A binder for the bacterial YqgF/RNase H-like domain-containing protein faces a mixed chemical problem. The site combines aromatic and small aliphatic side chains with loops whose backbone offers hydrogen-bonding partners. A binder must cover the nonpolar surface while compensating any polar group that it takes away from water.

The target sequence is: MAPETVLLAVDPGREKCGVAVLSPARVLDHRVIPTSGLVRFVADVLGERAVAWAVVGDQTSSGEVRKLLQAHFPGLAVVAVGEEGTTLEARRLYFADHPPRGWRRLLPLSLQVPPVPHDDYAAIALGQRFLAIREGRP

The starting design, a 75-residue minibinder with two helices joined by a loop, is: DNRSLRELLEAWEDAKRDYFAAKDAVMNEFKASGGRFDPESDRRFVRAARKYQDVTRELIKVEERLIRDALEAQQ

Co-folded model of the target and the binder:
């Protein structure tokens, strides 16, 4: 079975980025990396998999990340995707993988903050939003 | 085999051309529609991306084999 073409998703930041690699069926990889390591990460993915689309959250800092990706990987179709609601969705995804423990189970998830960086879950949410757009879903 | 390499380089150039044309098409559609594109254009682009990468990988393998063969011929 030939490898799938995958989607790259980036939650941009000044010093760190969330990154995710998705197929239509599943999340293949997700990490938080230094922004300085983004080009290397993407080059590694391209060495192993076919990537066509790259989605970047449309935050204030997204212009630099989009330009960086376009300059180093001119074949990628780099698009901005709206981030409204992705922070809350990232929390939901994080806590689905890392359920609250102890007394924190008594609090609504909207009042809880993940104890570690979770920008990679924001990248997953962006990627899933774009996959929905590709399928014609709102 | 010079013939085989020539054919592979031609396929690589064709795949590269198709890939960038398909990319331009989907990006133009995405911009013009405010974030939508024809599903067929998307499938064409994804197929082109895969083909370009596959031919590129094959070209690299052939190049590595030719270098290895040349080194062995020095004996």

All structures and binding changes here are computed by a model that judges predicted interfaces, and none is measured. Each candidate is made from, and compared with, the best design so far, called the incumbent.

When introduced into the binder's second helix, Arg57Asp is predicted to impair binding. Arg57 hydrogen-bonds to the backbone of target Gly47 and Glu48, whereas the variant cannot be placed reliably on the target. Aspartate is short and cannot donate hydrogen bonds to carbonyls, which plausibly explains the loss. The starting design stays.

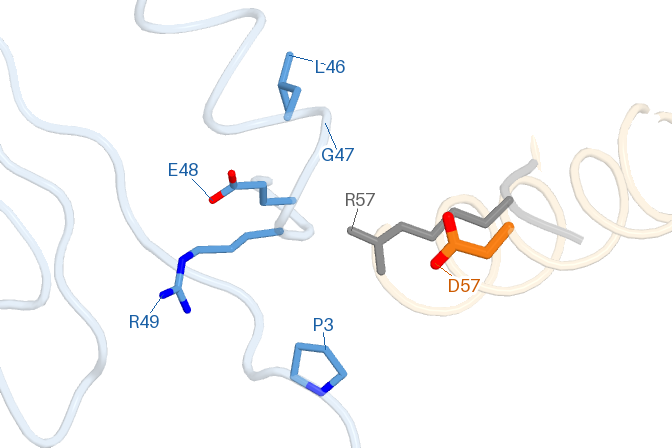
Arg57Asp is overlaid on the earlier pose near target Leu46, Gly47 and Glu48, with the old side chain gray, the new one orange and target residues blue. Each close-up shows one of several predicted models, with close polar atoms joined by dashes; the description keeps to bonds found in a majority of the models.

The Phe20Ile variant, altered in the first helix, is modelled as a weaker binder than the incumbent. Phe20 rests against target Pro74 and Gly75, and the candidate yields no trustworthy pose for comparison. In these surroundings a flat ring may cover the loop better than a branched side chain. The candidate is set aside.

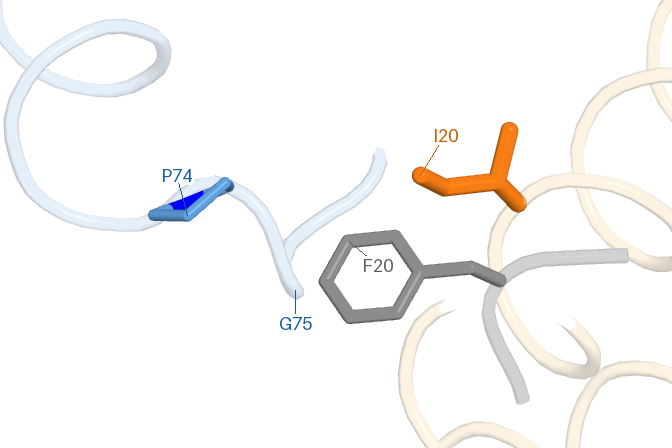
Phe20Ile is shown beside target Pro74 and Gly75.

For the Gln74Asn variant, we would expect binding on par with the incumbent's. This position lies at the end of the binder's second helix, and neither amide makes lasting contact with the target, so shortening it probably matters little. Glutamine is retained.

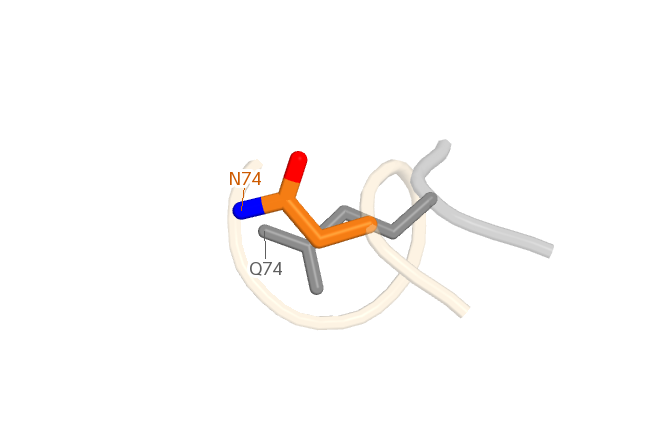
Gln74Asn is shown with the old binder overlaid on the new pose and no target residue near enough to draw.

Predicted affinity after Arg50Met is reduced. From the second helix, Arg50 touches target Ala2 and hydrogen-bonds to the backbone of Pro3. Methionine puts a nonpolar chain beside this exposed backbone, which may be unfavorable, but without a dependable pose the cause remains open. The incumbent stands.

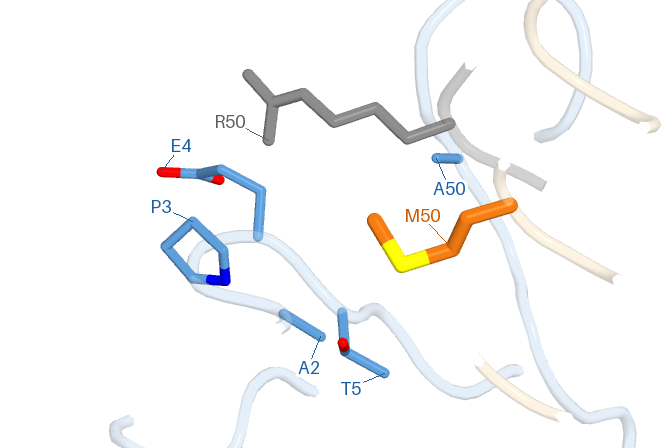
Arg50Met is shown with target Ala2, Pro3, Glu4, Thr5 and Ala50.

For Ala49Glu, the computed verdict is an impaired binder. Binder Ala49, in the second helix, sits against target Ala52, and the variant finds no convincing placement. A spot that accommodates a methyl group probably lacks room for glutamate and the water its charge requires. Alanine stays.

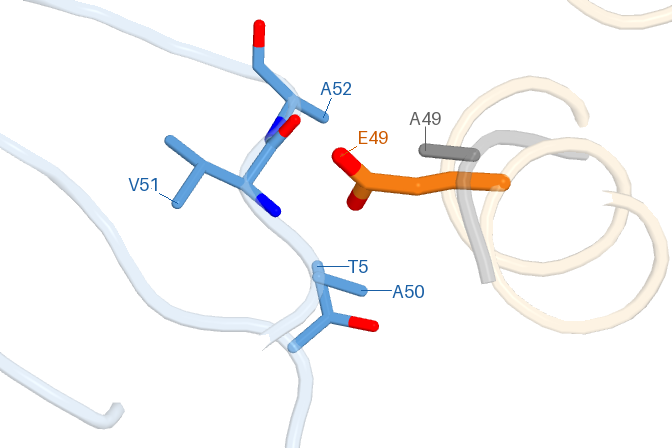
Ala49Glu is overlaid on the earlier pose beside target Thr5, Ala50, Val51 and Ala52.

Introduced together into the first helix, Tyr19Ser and Phe20Ile are predicted to improve binding greatly. Tyr19 lies against target Gly75 and hydrogen-bonds to its backbone, while Ser19 only grazes it. Ile20 keeps the contact with Pro74 but not Gly75. Elsewhere, binder Met27 gains target Trp53, and binder Arg50 gains a hydrogen bond to Thr5 and contact with Ala50. In exchange, binder Phe30 leaves target Phe130, and binder Gln53 loses its bonds to the backbone of Leu46 and Arg49.

Because Phe20Ile alone is unfavorable, Tyr19Ser makes the difference when isoleucine is present, although serine is never tested alone. Removing bulk may let the helices settle differently across the site. This candidate becomes the incumbent, and both mutations carry forward.

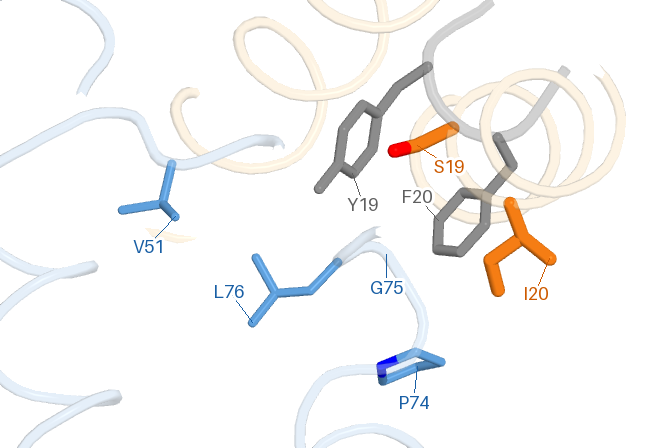
Tyr19Ser and Phe20Ile are shown with target Val51, Pro74, Gly75 and Leu76.

The variant combining Ser19Glu and Phe37His is predicted to be a far weaker binder than the incumbent. Phe37, in the binder's loop, nestles against target Trp53, Phe130 and Arg134, while Ser19 brushes Gly75. No reliable pose emerges for the candidate. A more polar ring in the aromatic patch or a charge beside the target's loop could be responsible, and neither mutation is kept.

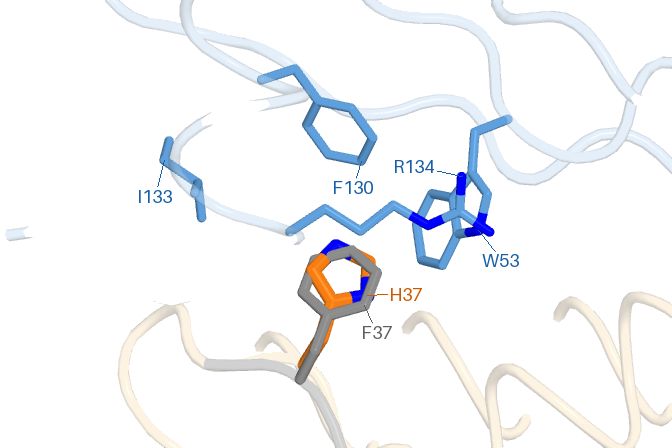
Phe37His is overlaid on the earlier pose among target Trp53, Phe130, Ile133 and Arg134.

For Phe37Tyr, we would expect weaker binding than the incumbent's. Tyrosine keeps target Arg134 but loses Trp53 and Phe130, which binder Phe30 now touches instead. The added hydroxyl is probably costly to bury and shifts the ring away from its aromatic partners. Phe37 remains.

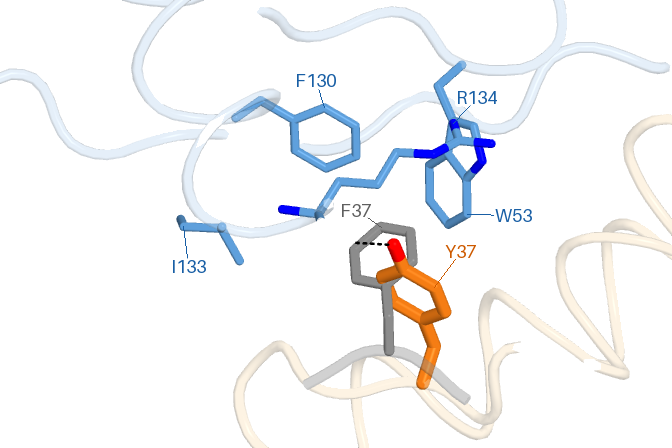
Phe37Tyr is shown with target Trp53, Phe130, Ile133 and Arg134.

Computed affinity after Ser19Glu with Phe30Tyr is sharply reduced. In the incumbent, Phe30 of the first helix leans on target Val79 and Ser19 skims Gly75, but the candidate's contacts cannot be established. Both candidates carrying Glu19 fare badly, which casts suspicion on it, yet each also makes a phenylalanine position more polar. The blame cannot be assigned, and the pair is dropped.

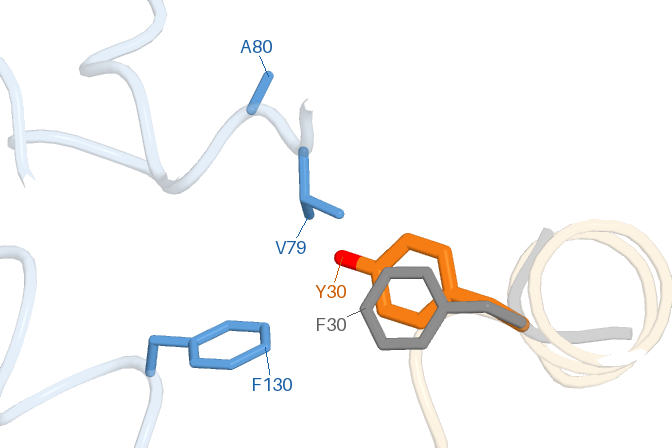
Phe30Tyr is shown beside target Val79, Ala80 and Phe130.

The modelled verdict on Asp42Glu, in the second helix, is impaired binding. Both acids hydrogen-bond to target Trp53 and form a salt bridge with Arg134, but in the variant binder Phe37 loses its contact with that arginine. The extra methylene may preserve the charge pair at the expense of the packing beside it. Aspartate is retained.

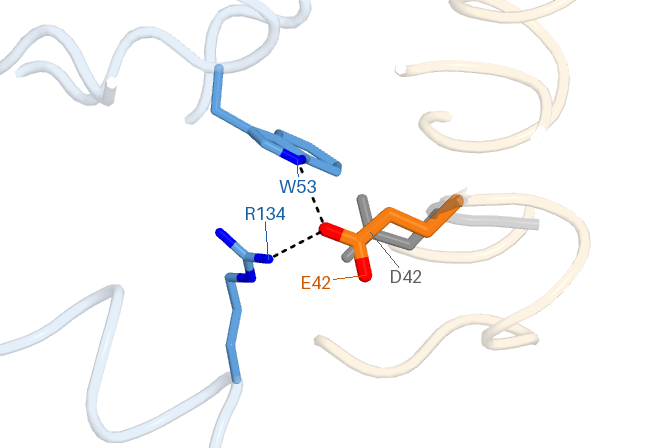
Asp42Glu is shown with target Trp53 and Arg134.

When introduced into the second helix, Phe45His improves predicted binding. Histidine keeps phenylalanine's contacts with target Ala52, Trp53 and Ala77 and adds a hydrogen bond to the backbone of Ala52. The likely advantage is that imidazole remains flat enough to pack while satisfying a polar group that a phenyl ring can only cover. This candidate becomes the incumbent, adding His45 to Ser19 and Ile20.

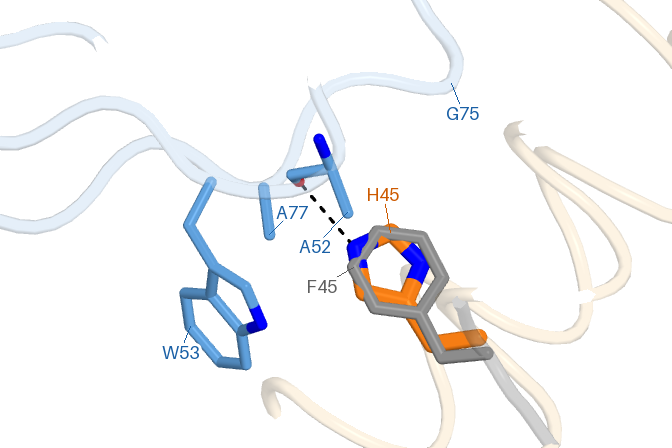
Phe45His is shown with target Ala52, Trp53, Gly75 and Ala77.

The variant carrying Val26Asp and Phe37Ile is modelled as a much weaker binder than the incumbent. Val26, in the first helix, touches target Trp53, and aspartate keeps that contact and adds a hydrogen bond. Ile37 retains Trp53, Phe130 and Arg134 but misses Ile133, which Phe37 reaches in this incumbent. Binder His45 leaves Trp53 and switches its backbone bond from Ala52 to Gly75, while binder Phe30 gains Trp53 and Arg50 loses its bond to Pro3. Partial burial of a charge, loss of the ring, or both may outweigh the new contacts. The pair is discarded.

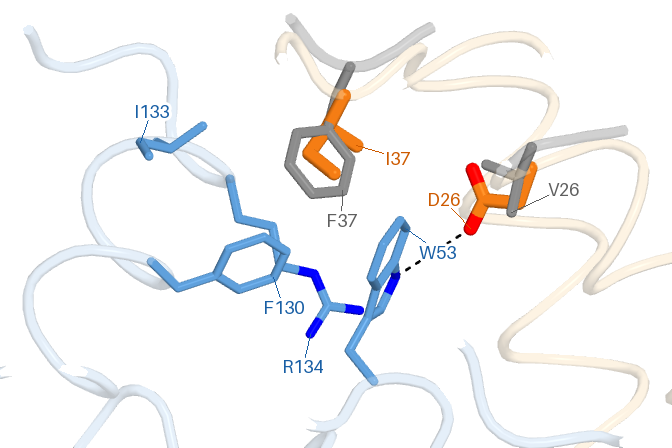
Val26Asp and Phe37Ile are shown with target Trp53, Phe130, Ile133 and Arg134.

For Arg50Ser, expected binding is level with the incumbent's. Arginine hydrogen-bonds to target Thr5 and the Pro3 backbone and lies against Ala50, whereas serine scarcely reaches Thr5 and Ala50. Those bonds thus appear dispensable here, perhaps because water replaces them readily. The earlier Arg50Met result may reflect methionine itself or the different design in which it is tested. Arg50 stays.

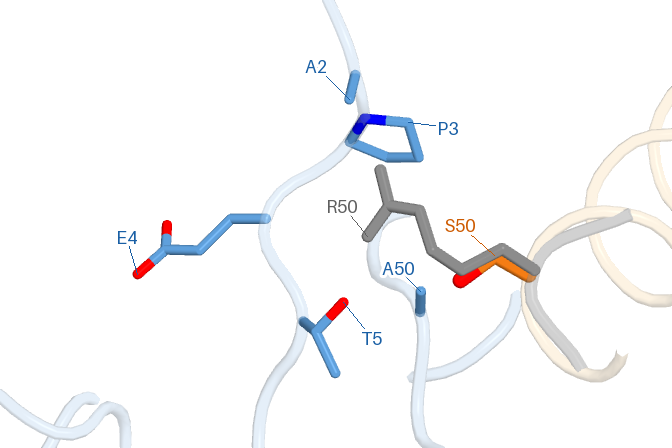
Arg50Ser is shown with target Ala2, Pro3, Glu4, Thr5 and Ala50.

Predicted affinity after Val26Pro with Gln53Arg falls steeply. In the incumbent, Val26 meets target Trp53, while Gln53 of the second helix touches target Leu46 and hydrogen-bonds to the Val51 backbone. The candidate has no credible bound arrangement. Proline may distort the first helix, and arginine may be too long for glutamine's place, but this pair cannot distinguish the two. Neither is adopted.

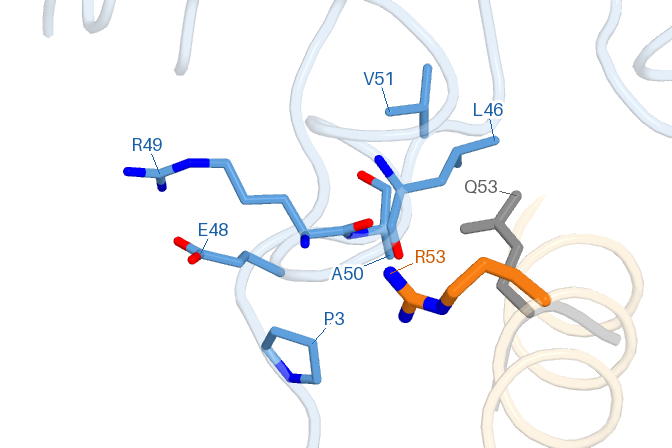
Gln53Arg is overlaid on the earlier pose near target Leu46, Arg49, Ala50 and Val51.

For Val46Ile, the computed verdict is an equivalent binder. Either side chain, projecting from the second helix, makes only glancing contact with target Thr5, Ala52 and Arg134. The extra carbon apparently finds nothing useful to fill, and valine is kept.

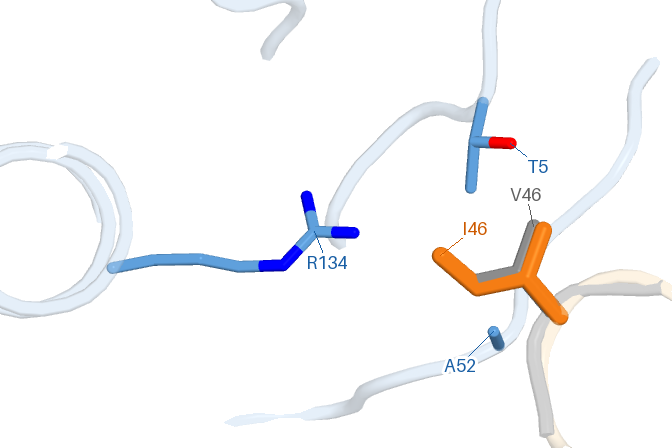
Val46Ile is shown with target Thr5, Ala52 and Arg134.

Introduced alone, Val26Pro is predicted to impair binding severely. Proline still touches target Trp53, but binder Lys23 loses its bond to the Pro74 backbone and its contact with Leu76, and binder Met27 leaves Ala77. New contacts from binder Ser19 and Tyr52 to Gly75, and from Phe30 to Ile133, do not compensate. Proline lacks the amide hydrogen that a helix relies on, so it probably displaces its neighbors. It could by itself account for the large loss seen with Gln53Arg, whose own effect remains unknown. The incumbent is unchanged.

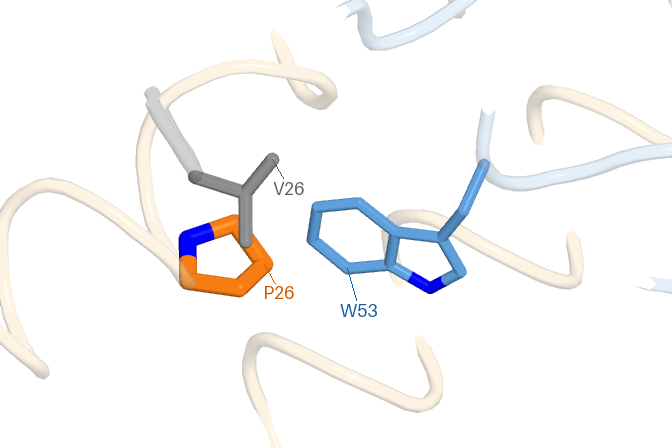
Val26Pro is shown beside target Trp53.

The best design overall carries Tyr19Ser, Phe20Ile and Phe45His. Its interface is modelled with confidence, and its predicted binding is far better than that of the starting design.

Its sequence is: DNRSLRELLEAWEDAKRDSIAAKDAVMNEFKASGGRFDPESDRRHVRAARKYQDVTRELIKVEERLIRDALEAQQ

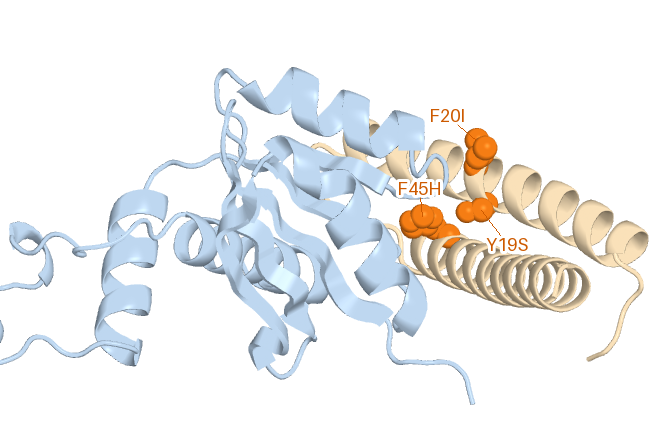
The whole final complex is shown with the target pale blue, the binder pale orange and the side chains that differ from the start as orange spheres.

The predictions favor a binder that surrounds target Trp53 and its neighbors with nonpolar side chains: Val26, Met27 and Phe30 on an unbroken first helix, and Phe37 reaching from the loop to Phe130, Ile133 and Arg134. They favor closely fitted polar groups alongside, with the short Asp42 linking target Trp53 and Arg134, and His45 both packing and bonding to the Ala52 backbone. Binder Lys23, Gln53 and Arg57 supply further hydrogen bonds to target backbone. Small residues suit binder position 49 and, in combination with Ile20, position 19, while positions 46, 50 and 74 tolerate isoleucine, serine and asparagine respectively.

On the binder, the predictions disfavor proline at 26, tyrosine at 37, a longer acid at 42, methionine at 50, and acids at 49 or 57. Acids at 19 and 26 are also suspect, though that evidence comes only from paired mutations.